Client: What is the target, and where does the binder sit?

Consultant: It is a Paenibacillus protein containing a LytTR family DNA-binding domain. The binder, a nanobody, is modelled against its strands and neighboring loops, on a hydrophobic patch bordered by charged residues. All structures and binding effects here are computed, and none is measured.

Client: Here are the sequences, each numbered sequentially, with no antibody numbering scheme.

Target: MILTCVKIHDRDGSDSDFVEISLYDVNYIDLWQPTKSRECCPAYHTSTGSYIGLRTLKDISKAYAKYGFKSYDRSTVINENMIKQTETDDRGSKVFFDDGSFVRIRTKL

Starting nanobody: QLQLVESGGGLVQAGGSMRLSCAASRNIEDYLMGWHRQAPGKQRELVAKILFGFAFYADSVKGRFTISRDNTKNTVYLQMNSLKVEDTAVYYCAARNAFTGEDYWGQGTQVTVSS

Predicted starting complex, target first:
Amino acid sequence: MILTCVKIHDRDGSDSDFVEISLYDVNYIDLWQPTKSRECCPAYHTSTGSYIGLRTLKDISKAYAKYGFKSYDRSTVINENMIKQTETDDRGSKVFFDDGSFVRIRTKL
Amino acid sequence: QLQLVESGGGLVQAGGSMRLSCAASRNIEDYLMGWHRQAPGKQRELVAKILFGFAFYADSVKGRFTISRDNTKNTVYLQMNSLKVEDTAVYYCAARNAFTGEDYWGQGTQVTVSS
């Protein structure tokens, strides 16, 4: 499943700021708030970068549940197919992905 | 099927302004929306496109044209300022489904800029 997105980082105002990513390469989705904006946008995190995509986290967790995406707290939707390991401590959990990245959630797993 | 209907074109003097509208037959939140144009004897070219509030503009129109969208009205706009004779073309609204990559096109609206 291919998604049309916009780069979060390294935008130069050119056509290359618009990219297509595969949903299957997404590790997790959280919220990103642009500077000088009150609005938050879904941020799709992959091993190649982070991208602004469509819809809300609520709609994303519903629409992509069949692809292994699940809400882990109010601000984080994780692709369970991409989880390598988890670490739990007093403050919640870190969820690690194959590329060595992780996301912290408030839920203890 | 997504249907797109452009309006707002016509005759304008150089240096003038014009606003094009594109009405979509359904919700456009899931679409990369854009404007293209085709001058006589030339290939169709991208003018501007928008996803969310992020826009791209062709170099020839930067600073003069602004693309915007109103999802509540399923409508995309192209505000054209400081018009030049070179901007004379048929302007087409375009949509690409962000999830399937399928493209949809309007019938076009003529913009004529007189000197």

The first round is F56->K in the nanobody's CDR2. What happens?

Consultant: Predicted affinity decreases sharply. F56 rests against target S14, D15 and F18, and with lysine there is no reliable pose. The flat ring probably matters. The starting design remains the incumbent, the best so far.

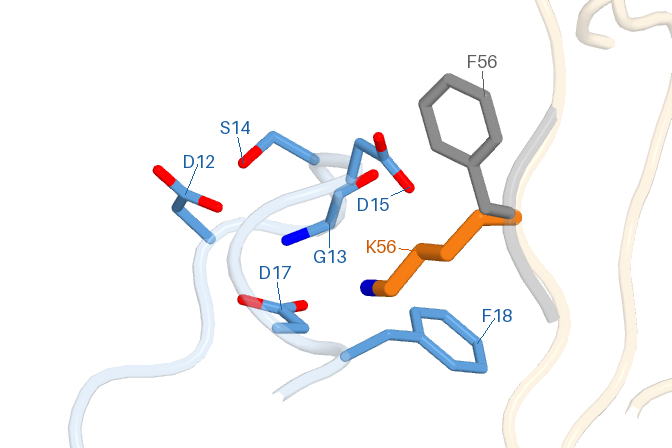
F56->K overlaid on the earlier pose near target S14, D15 and F18, with the old side chain gray, the new one orange and target residues blue. Here and below, any dashes link polar atoms that lie close in one sampled model; the discussion ignores those that don't recur across predictions.

Client: And F54->Y, also in CDR2?

Consultant: It is computed to be favorable and joins the incumbent. Both rings contact target V6, R11 and I52. The hydroxyl may suit the polar surroundings of that arginine, though no new contact accounts for the gain.

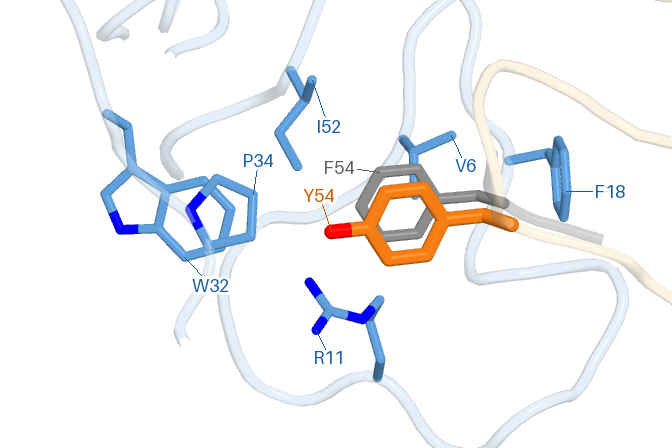
F54->Y beside target V6, R11 and I52.

Client: What about D30->R in CDR1?

Consultant: Predicted affinity decreases greatly. D30 forms a salt bridge with target R55, while the variant cannot be placed with confidence. Facing one positive charge with another is the likely problem.

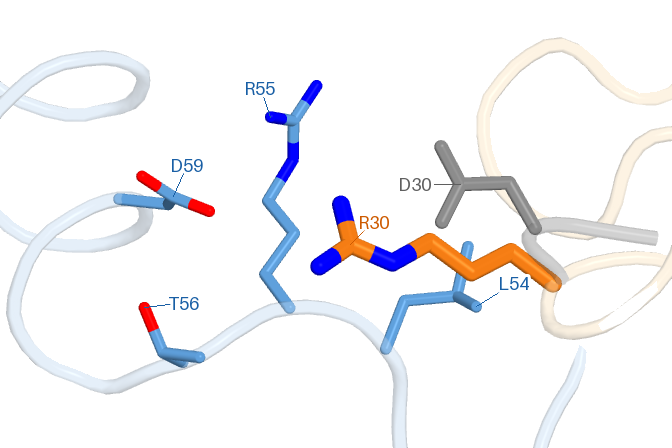
D30->R near target R55 and D59.

Client: How does R96->L in CDR3 fare?

Consultant: It is computed to be strongly unfavorable. R96 pairs with target E20 in a salt bridge that leucine cannot make, and the pose becomes uncertain.

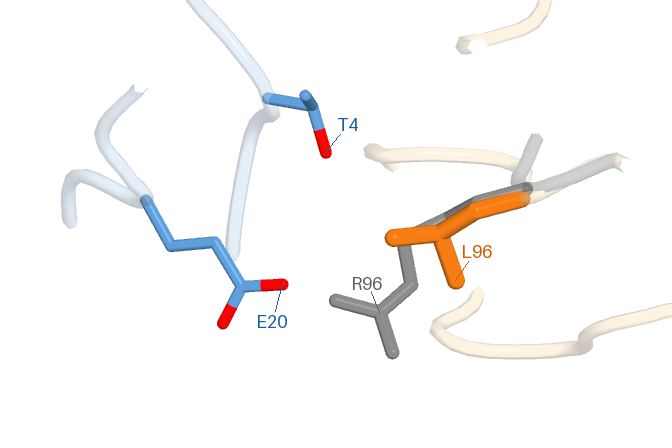
R96->L superimposed on the earlier pose, with target T4 and E20.

Client: What does F99->Y do in the same loop?

Consultant: Predicted affinity decreases. F99 lies against target L3, L54 and R55. Tyrosine keeps the last two, reaches target Y64 and hydrogen-bonds to the backbone of target L54, but loses target L3. The new bond apparently does not repay that hydrophobic contact.

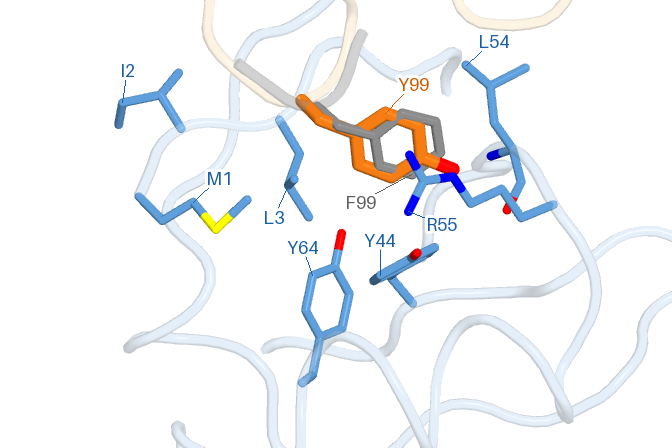
F99->Y among target L3, L54, R55 and Y64.

Client: And F99->R?

Consultant: This is computed to be unfavorable, with no dependable pose. A flexible, charged side chain probably fits poorly where the ring meets two target leucines and an arginine.

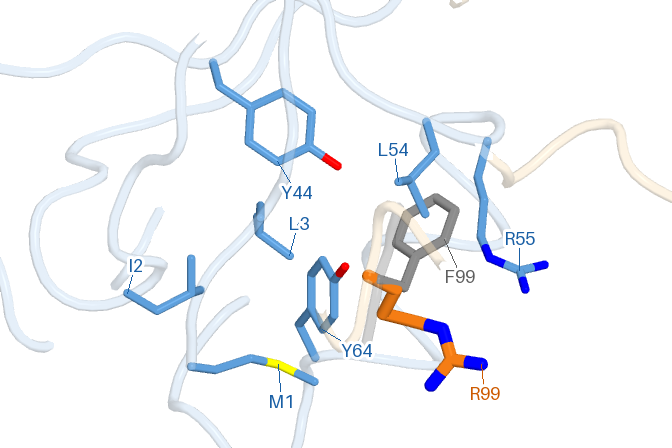
F99->R with target L3, L54 and R55.

Client: Back in CDR2, what comes of F56->H?

Consultant: There is a large decrease in predicted affinity, and the placement is unresolved. Histidine is aromatic but smaller and more polar, so a ring alone seems insufficient against target F18.

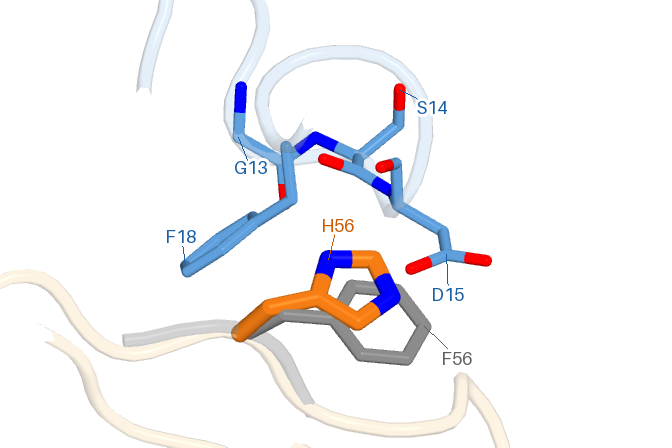
F56->H laid onto the earlier pose beside target S14, D15 and F18.

Client: What about E29->N in CDR1?

Consultant: Predicted affinity increases, so the incumbent now carries N29 and Y54. Either residue only grazes target L54, and binder L32 loses its contact with target T4. These contacts do not explain the improvement.

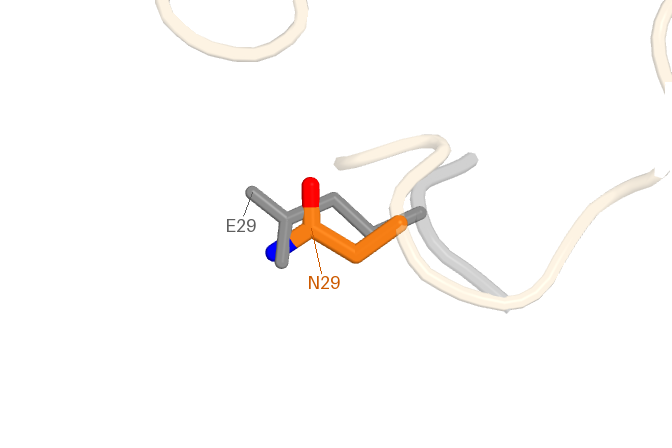
E29->N, with no target residue close enough to draw.

Client: How does F56->H do on this incumbent?

Consultant: It is again computed to be highly unfavorable. Phenylalanine's packing against target S14, D15 and F18 gives way to an uncertain pose, so binder N29 does not rescue the mutation.

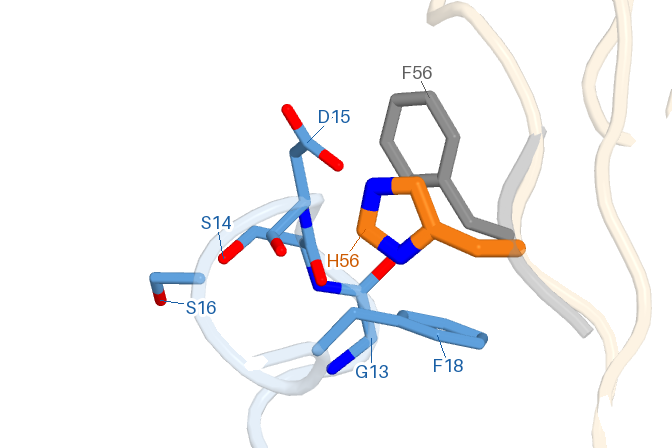
F56->H overlaid on the earlier pose, with target S14, D15, S16 and F18.

Client: And its neighbor, A55->Y?

Consultant: Predicted affinity is essentially unchanged, and the incumbent stays. Both side chains merely brush target F18, so the added bulk finds little to engage. Elsewhere, binder L32 regains target T4, while binder D30 loses its packing against target R55.

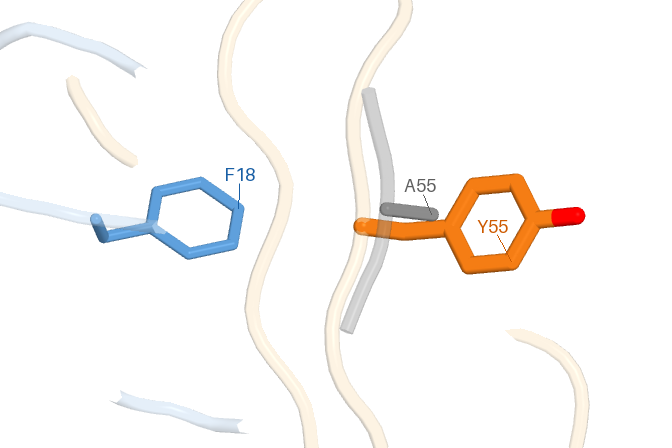
A55->Y next to target F18.

Client: What happens with F99->I in CDR3?

Consultant: Predicted affinity decreases steeply. Of the ring's contacts with target L3, L54 and R55, isoleucine keeps only the last. Together with tyrosine and arginine, this suggests the site needs both phenylalanine's shape and its nonpolar character.

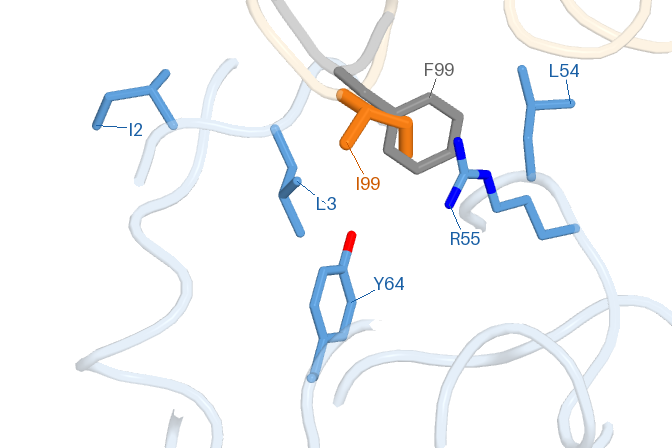
F99->I near target L3, L54 and R55.

Client: How about L51->D in CDR2?

Consultant: That is computed to be very unfavorable. L51 sits at the heart of the patch, touching target T4, C5, V6, F18 and L54. Aspartate yields no trustworthy pose, probably because burying a charge there is costly.

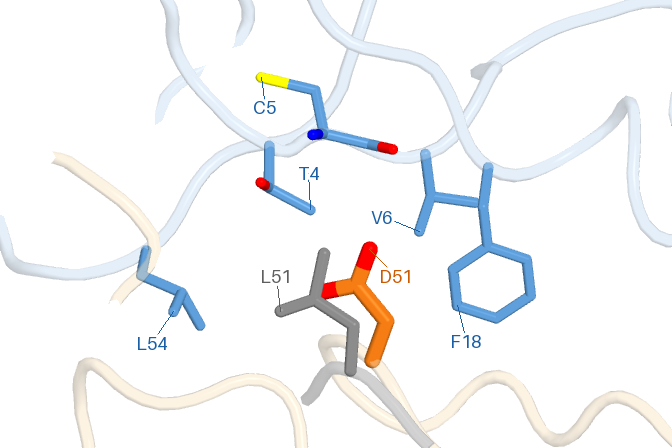
L51->D placed on the earlier pose among target T4, C5, V6, F18 and L54.

Client: What does A98->G in CDR3 do?

Consultant: Predicted affinity decreases substantially. The backbone-to-backbone hydrogen bond with target T4 survives, and binder L32 and F99 even gain contacts with target T4 and Y64, respectively. The contacts leave the loss unexplained, though glycine may make the loop too flexible.

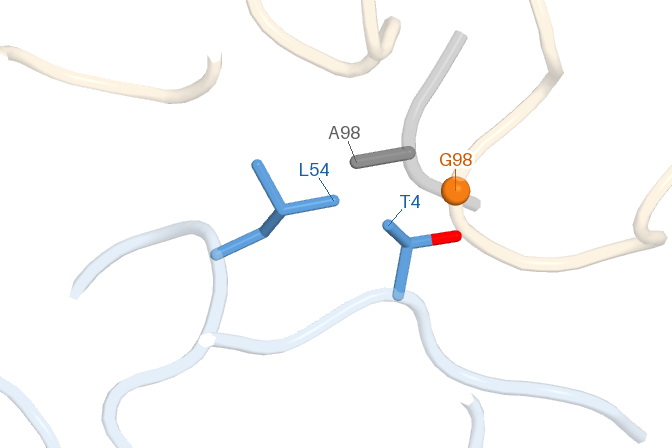
A98->G beside target T4 and L54.

Client: And L51->E in CDR2?

Consultant: It is computed to be strongly unfavorable, with no convincing pose. Glutamate is longer than aspartate, but presumably brings the same unwelcome charge to where leucine meets target V6, F18 and L54.

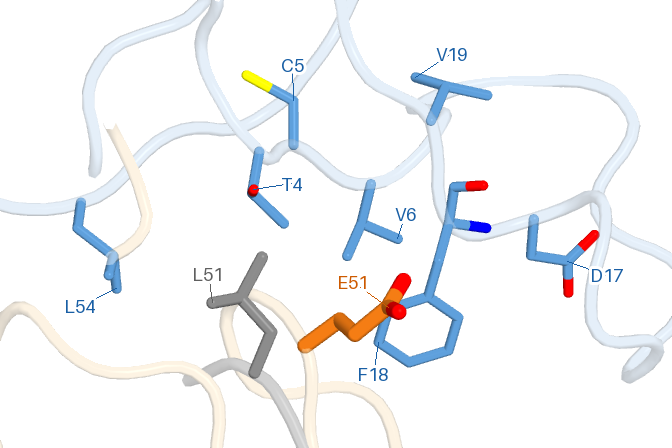
L51->E superimposed on the earlier pose near target V6, F18 and L54.

Client: What comes of R96->Y in CDR3?

Consultant: A large decrease in predicted affinity follows, and the nanobody's position is in doubt. Neither tyrosine nor leucine can form the salt bridge to target E20, which points to a need for positive charge.

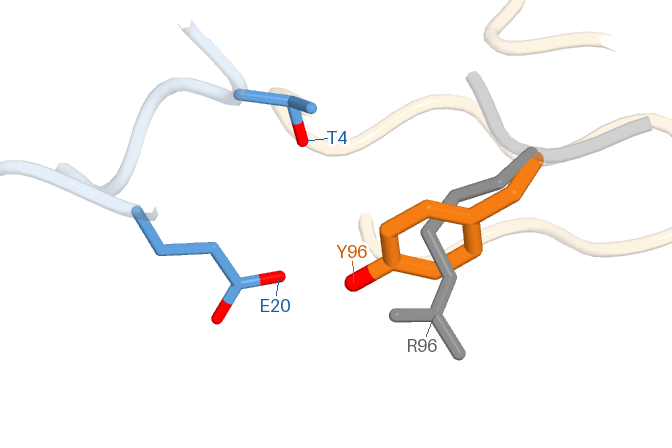
R96->Y laid onto the earlier pose, with target T4 and E20.

Client: How does F52->R in CDR2 fare?

Consultant: Predicted affinity increases, and the mutation enters the incumbent. F52 touches target C41. Arginine keeps that contact and adds hydrogen bonds to the backbone of target G53 and R55, while binder A98 gains packing against target T4. Arginine's long stem plausibly stands in for the ring as its tip reaches backbone carbonyls.

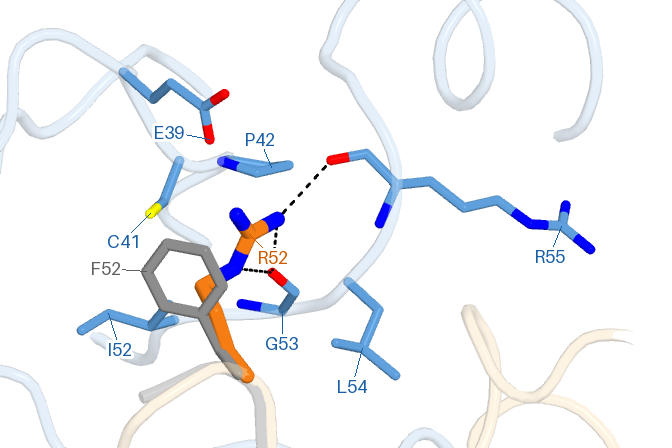
F52->R with target C41, G53 and R55.

Client: And D30->Y in CDR1?

Consultant: It is computed to be heavily unfavorable. Tyrosine still leans on target R55, and binder R52 picks up target L54, but the salt bridge is gone. As with D30->R, losing the negative charge is the likely cause.

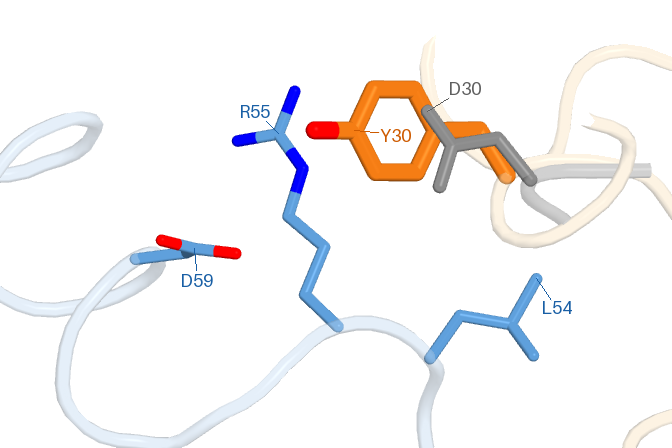
D30->Y near target L54, R55 and D59.

Client: Which design is best overall?

Consultant: The one carrying E29->N, F52->R and F54->Y. Its predicted affinity is far higher than the starting design's, and its interface is modelled with confidence.

Final nanobody: QLQLVESGGGLVQAGGSMRLSCAASRNINDYLMGWHRQAPGKQRELVAKILRGYAFYADSVKGRFTISRDNTKNTVYLQMNSLKVEDTAVYYCAARNAFTGEDYWGQGTQVTVSS

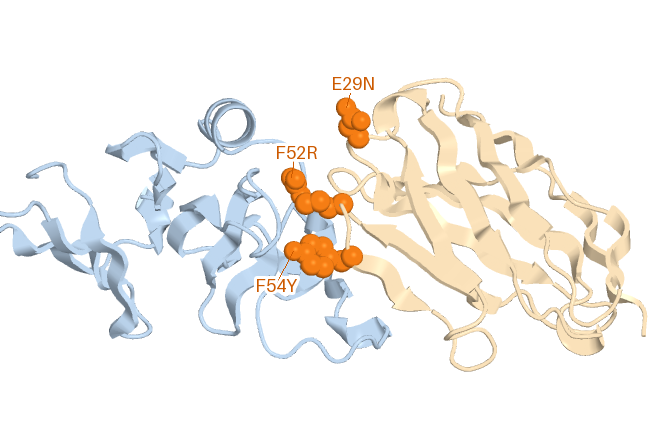
The whole final complex, with the target pale blue, the binder pale orange and side chains that differ from the start as orange spheres.

Client: What does this target want from a binder?

Consultant: The predictions favor a hydrophobic core: binder L51 against target V6, F18 and L54, binder F56 against target F18, and binder F99 against target L3 and L54. Around it they favor matched charges, with binder D30 facing target R55 and binder R96 facing target E20. Binder K49 also pairs with target D15, and binder L32 touches target T4 and F18, though no round tests either.

On the nanobody, they prefer arginine at 52 to reach the target's backbone, tyrosine at 54, alanine over glycine at 98 and, for unclear reasons, asparagine over glutamate at 29. They argue against putting charged or more polar side chains in the core, swapping the ring at 99 for isoleucine, or giving up either tested salt bridge.